Side-chain changes in a minibinder against a response regulator receiver domain

Our target is a Bacteroidota protein containing a response regulator receiver domain, and the sequence we use may be just one domain of it.

Here is the target: MRPQKVYMIVDDDLDDYDFFCAAMKEIDPKCKIVMAKNGEDALQQLGQDNFELPNYIFLDLNMPRMDGKTCLSHLKKNERLKHIPVVIYTTSSSQKHKTETLKLGADYFLSKPASYRSIVSQLQKLLDSLSLLSK

The site has an acidic stretch, with D13 in a loop and D15, D16 and D18 on a helix that continues through F19, A22 and E26. It also takes in loop residues T91 and K112 through S115, followed by helical Y116, R117 and I119.

We start from this 63-residue minibinder: SPPLPGESPERHEQKRKIREHLYTQARVLASGNPRAIELFEKYQDNMDADDLARLILRELGLL

Computed backbone of the complex, before any changes:
Amino acid sequence: MRPQKVYMIVDDDLDDYDFFCAAMKEIDPKCKIVMAKNGEDALQQLGQDNFELPNYIFLDLNMPRMDGKTCLSHLKKNERLKHIPVVIYTTSSSQKHKTETLKLGADYFLSKPASYRSIVSQLQKLLDSLSLLSK
Amino acid sequence: SPPLPGESPERHEQKRKIREHLYTQARVLASGNPRAIELFEKYQDNMDADDLARLILRELGLL
């Protein structure tokens, strides 16, 4: 029996949160999903002593208060958190944003797909790739 | 729902289509699921259709 996977999504867009949740429930029906509304909120939750650390963090770049690049830097400088795979999940298709975030330690860069079926297929493909790399 | 600040019209339309796809799936499931039918019958006159679809999806573990 596989252990439950925990996914954190850091995004201020409630529509994108709902789409992510629906897609992930198709891919992994028993998963647990935790939302953070921005980078400050994510770091606050992750910093709590009894907080169950996620297996993956999906991080939007365009957020108020603390943007995704700043949040990514904090995650990768923290000894307790730096090992959690981080997927940049954002509307940008900019090669510059992709290069910058991968250099900062992101494990993958995925532009938010335009259709629900693409969200499901691209997330499935990405998670399969991340699972193989972690072996 | 209205576009978020700074959101392109293209992305806004993409999200609208994704939302319609998702909620259409929910309504199809609710036509045959006893718990979803119960929620629909209980709240259909007192809750916005999108909010009811979201509630049903959460109850079925799909959201």

Its first helix lies along the site. Each mutant is made from the best design so far, the incumbent, and compared with it. All the structures and binding outcomes we discuss are computed, and none is measured.

We begin on the binder's first helix with Q25M, which is favored by the calculation. The glutamine only grazes target E26, Y116 and R117, whereas methionine settles against Y116. A flexible, nonpolar side chain plausibly suits that aromatic ring better. Other contacts shift too, and may contribute: binder Q44 now rests against target R117, and binder D45 forms a salt bridge with it. Meanwhile, binder R54 loses its salt bridge to target D18, and binder L63 leaves target D18 and A22. We carry M25 forward.

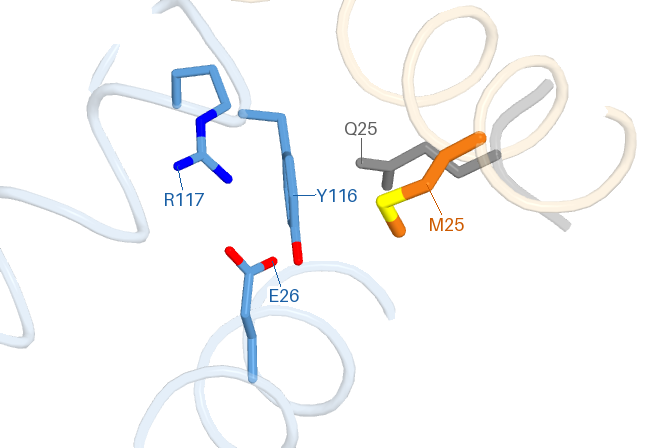
Q25M beside target E26, Y116 and R117, with the old side chain in gray, the new one in orange and target residues in blue. Here and below, any dashes link polar atoms that lie close in one sampled model; the text follows the consensus of the predictions, so the two can differ.

On the second helix we try Q44K, and the predicted effect is negative. Glutamine lies against target R117, but lysine finds no lasting partner. Its positive charge is probably unwelcome beside an arginine, so we keep Q44.

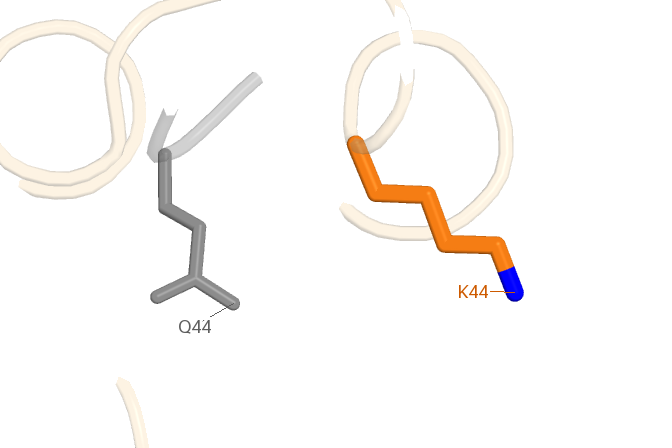
Q44K, with the old binder laid onto the new pose and no target residue near enough to draw.

Back on the first helix, R11D is strongly disfavored. The arginine makes a salt bridge with target D16, leans on T91 and K112, and hydrogen bonds to the backbone of P113. With aspartate, the binder cannot be placed reliably. We can infer that a short acid both fails to reach these partners and repels D16.

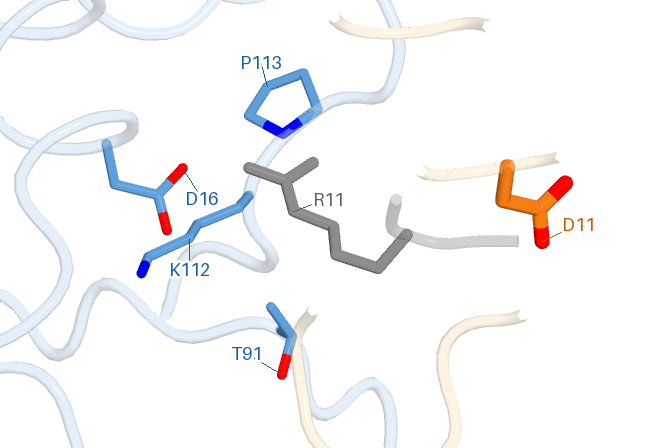
R11D laid onto the earlier design's pose, with target D16, T91, K112 and P113.

For L4R, in the binder's opening loop, the predicted effect is about neutral. Leucine touches target D13; arginine keeps that contact and adds salt bridges to D12 and D13. Charge pairs on an exposed loop may barely repay the cost of shedding water and losing mobility. The incumbent stands.

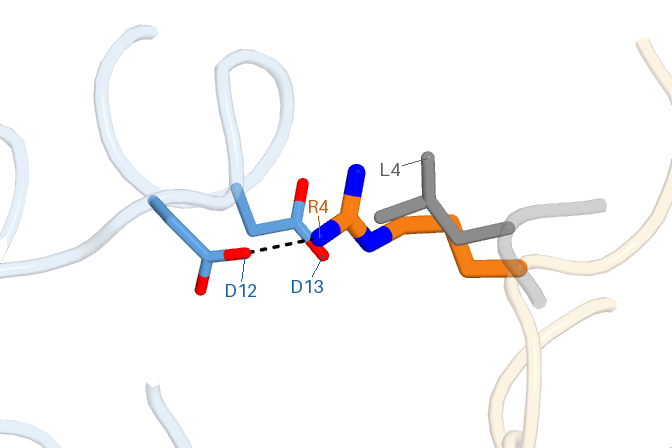
L4R with target D12 and D13.

Next comes K15H, on the first helix, with a large negative predicted effect. The lysine pairs with target D13 and D15 while its chain lies against D15 and F19. The mutant has no dependable bound arrangement. Histidine is shorter and mostly uncharged, so it probably cannot serve the acids as lysine does.

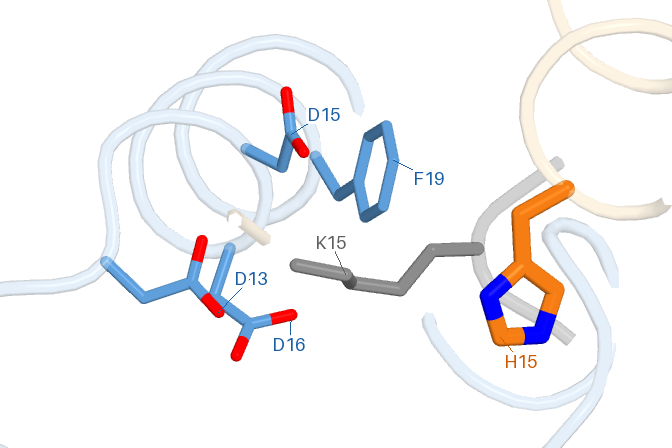
K15H laid onto the earlier design's pose, with target D13, D15, D16 and F19.

One residue earlier, Q14K is heavily disfavored by the calculation. Glutamine sits against target A114, and with lysine the binder's placement becomes uncertain. That modest contact does not explain so large an effect, though the glutamine may provide a local fit that a longer, charged side chain upsets.

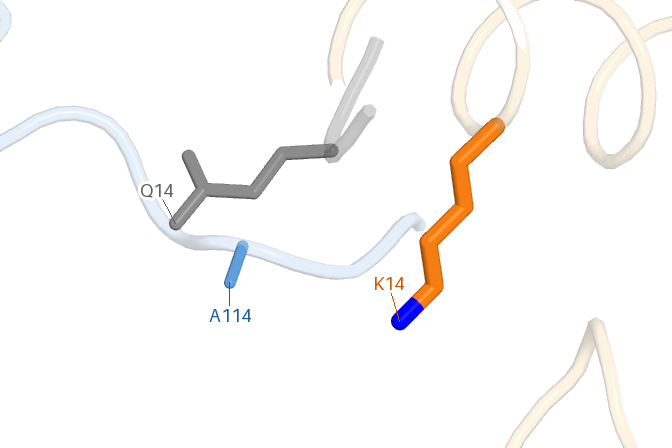
Q14K laid onto the earlier design's pose, with target A114.

We return to the second helix for Q44R, which the calculation disfavors. The glutamine's contact with target R117 disappears with nothing steady in its place, and neighboring binder D45 loses its salt bridge to R117. Lysine and arginine now tell the same story, consistent with repulsion between positive charges.

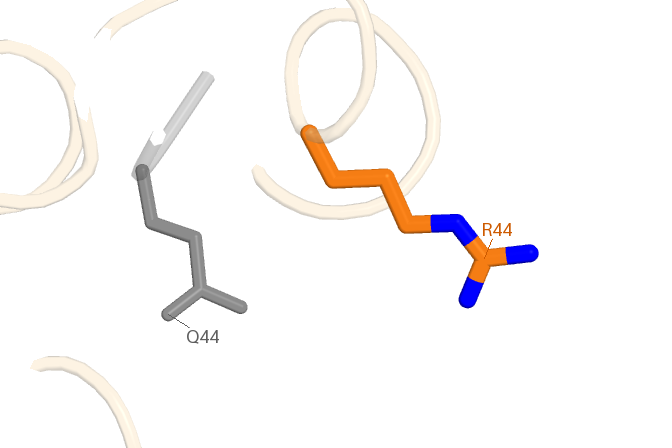
Q44R, with the old binder laid onto the new pose and no target residue within drawing range.

With R11F, the predicted effect is strongly negative, and no trustworthy complex emerges. Phenylalanine offers bulk, but its side chain can supply neither the salt bridge to target D16 nor the hydrogen bond to P113. Size alone appears insufficient here.

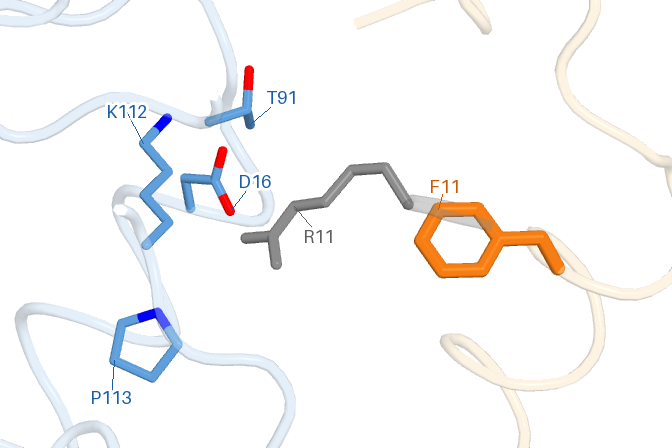
R11F laid onto the earlier design's pose, with target D16, T91, K112 and P113.

The charge reversal K15E is sharply disfavored as well. It puts an acid where lysine bridges target D13 and D15, and the model cannot settle on a placement. Taken with the histidine mutant, this suggests that the position needs a positive charge with some reach.

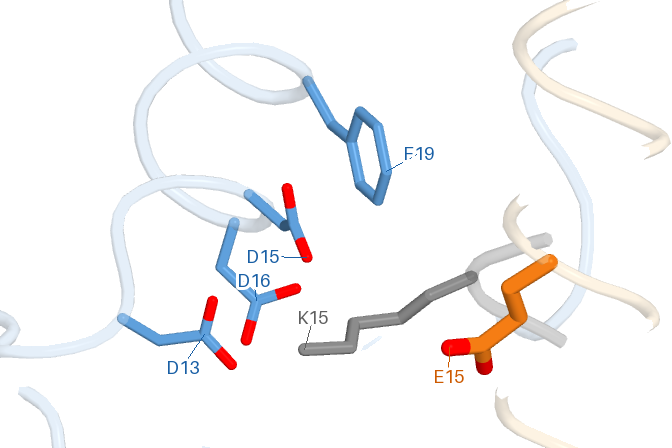
K15E laid onto the earlier design's pose, with target D13, D15, D16 and F19.

Now take Q14G, whose predicted effect is negative. Glycine hardly reaches target A114, and the neighbors change too. Binder R11 loses its hydrogen bond to target P113 and comes near the like charge of K112. Binder K15 no longer lies snugly against target D15, nor binder I18 against target I119. Binder R54 and L63 regain contact with target D18, evidently without making up the difference. Since both lysine and glycine fare worse, glutamine may help seat this helix.

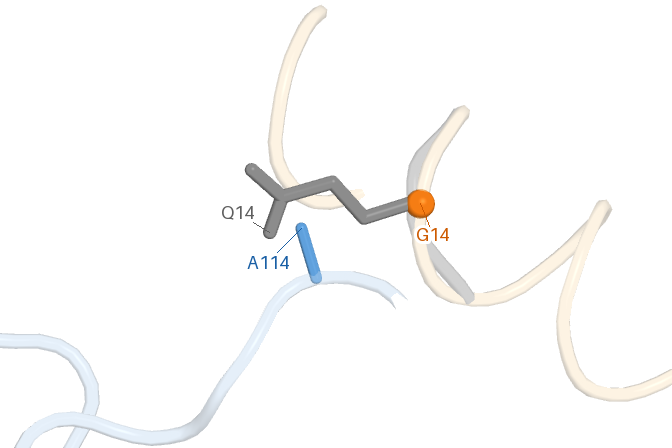
Q14G with target A114.

R11V is strongly disfavored by the calculation, leaving the bound arrangement unresolved. Valine is short and nonpolar, with no means of replacing the polar links to target D16 and P113. An acid, an aromatic and a small branched residue have all fared badly here, which points to arginine's combination of length, charge and hydrogen bonding.

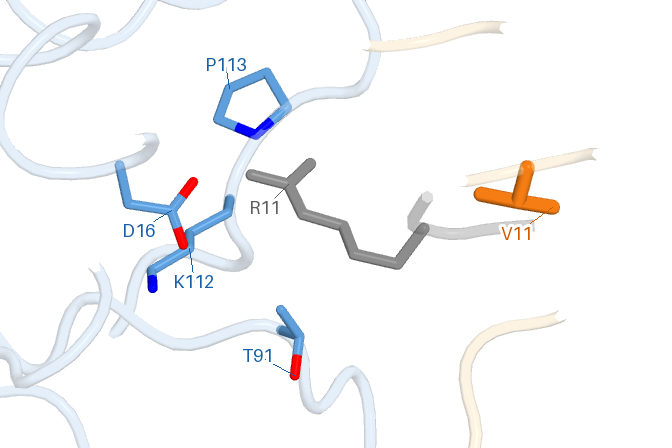
R11V laid onto the earlier design's pose, with target D16, T91, K112 and P113.

Farther along the first helix, H21M has a negative predicted effect. Histidine contacts both Y116 and R117 of the target. Methionine retains only Y116, and binder Q44 also loses touch with R117. The histidine ring may help hold that arginine where the second helix can meet it.

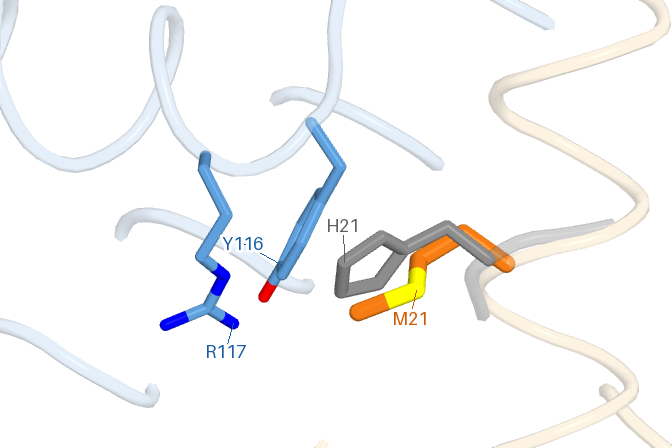
H21M with target Y116 and R117.

In the opening loop, L4G is neither clearly favored nor disfavored. Removing the side chain gives up the contact with target D13 at little apparent cost. As arginine also makes little difference, this position seems to contribute little to predicted binding. We retain leucine.

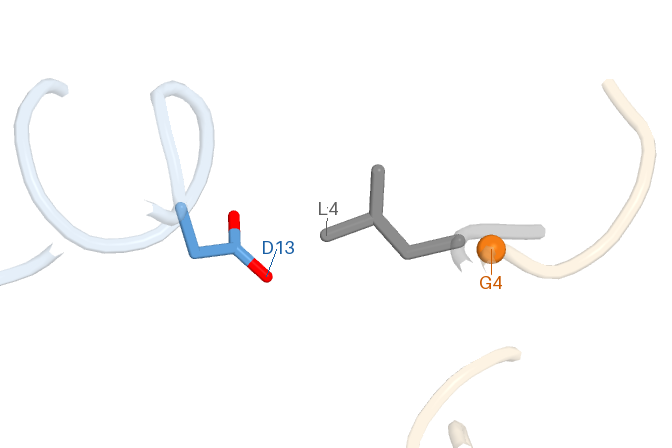
L4G with target D13.

The substitution L22E, on the first helix, is strongly disfavored. Leucine nestles among target F19, A22 and Y116, while the glutamate mutant has no reliable docking arrangement. The likely difficulty is burying a charge in a largely nonpolar patch.

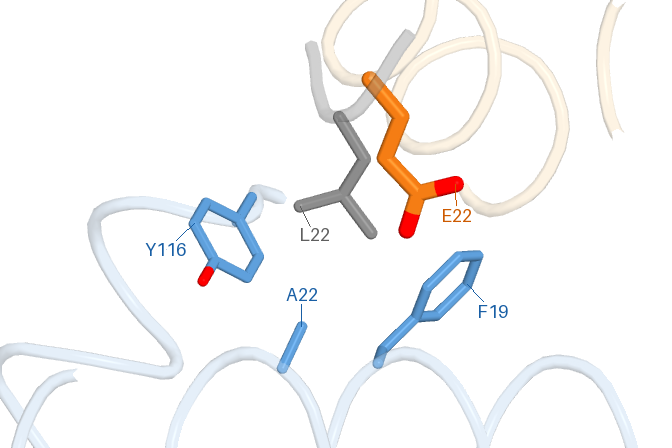
L22E with target F19, A22 and Y116.

Later in that helix we make A30E, and the predicted effect is large and positive. Neither alanine nor glutamate keeps any steady contact with the target, so the contacts do not explain this result. An influence on the binder's own helix or its charge balance is possible, but that is conjecture. This mutant, carrying M25 and E30, becomes the incumbent.

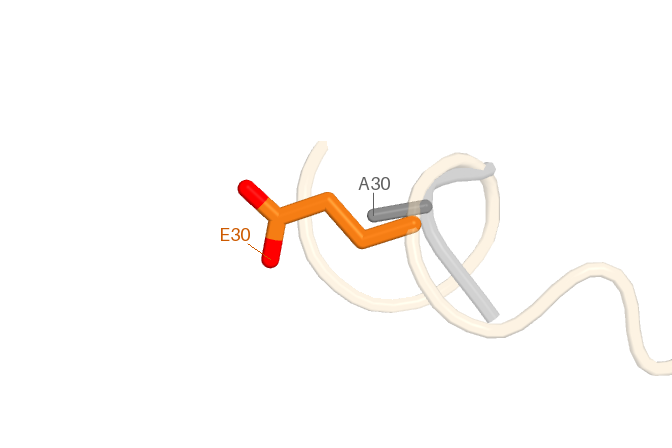
A30E, with no target residue close enough to be drawn.

Against that incumbent, R19N is heavily disfavored. This first-helix arginine forms salt bridges with target D15 and D18 and rests on F19. With asparagine, we get no convincing placement. A short, neutral amide presumably lacks both the charge and the reach for that job.

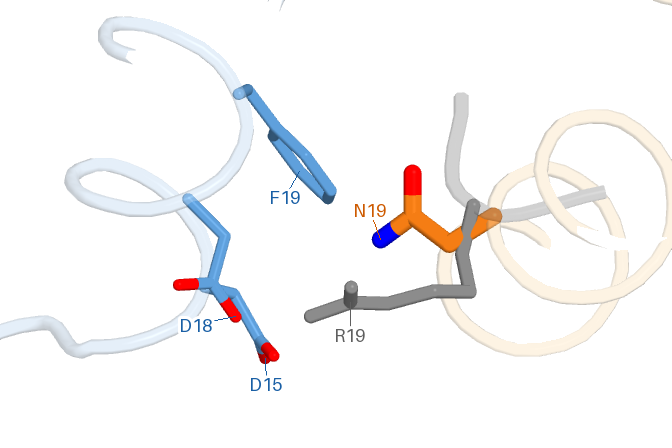
R19N laid onto the earlier design's pose, with target D15, D18 and F19.

For M25V, the predicted effect is negative. Methionine lies against target Y116, while valine makes no sustained contact. Alongside the original glutamine, this suggests that the position benefits from length and nonpolar character together. We keep methionine.

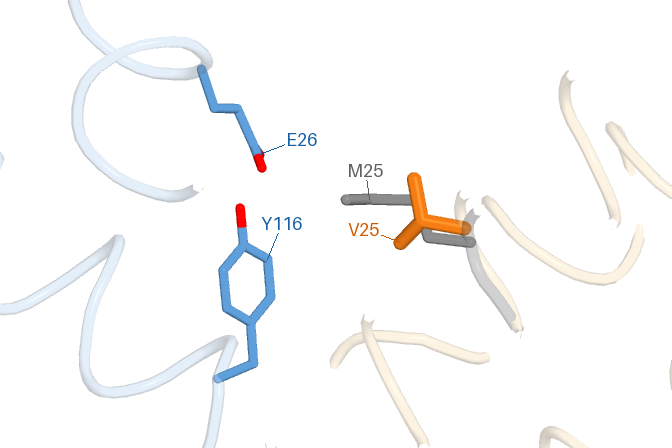
M25V with target E26 and Y116.

Our best design overall therefore carries Q25M and A30E. The calculation strongly favors it over the start, and its interface is predicted with confidence.

Here is its sequence: SPPLPGESPERHEQKRKIREHLYTMARVLESGNPRAIELFEKYQDNMDADDLARLILRELGLL

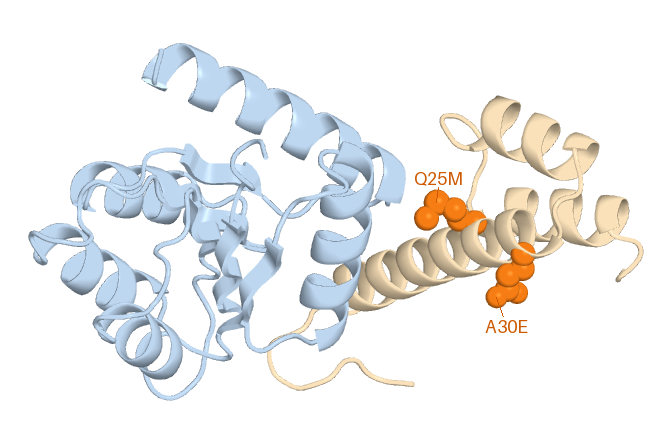
The whole final complex, with the target in pale blue, the binder in pale orange and the Q25M and A30E side chains as orange spheres.

So what does this target want from a binder? Facing its acidic stretch, the predictions favor long, positive side chains on the first helix: binder R11 for target D16 and the P113 backbone, binder K15 for target D13 and D15, and binder R19 for target D15 and D18. Over the patch around target F19 and Y116, they favor nonpolar packing from binder L22 and a far-reaching M25. Binder I18 also sits there, though we have not tested it.

Around that core, the predictions favor keeping binder Q14 against target A114, the ring of binder H21 against target Y116 and R117, and the binder's neutral Q44 beside target R117, where the untested binder D45 supplies a salt bridge. They also favor glutamate at binder position 30, for reasons the interface leaves open, and are largely indifferent to the changes tried at position 4. On the binder, they argue against removing the positive charge at 11, 15 or 19, adding one at 14 or 44, burying an acid at 22, replacing the ring at 21 with methionine, and shortening the side chain at 14 or 25.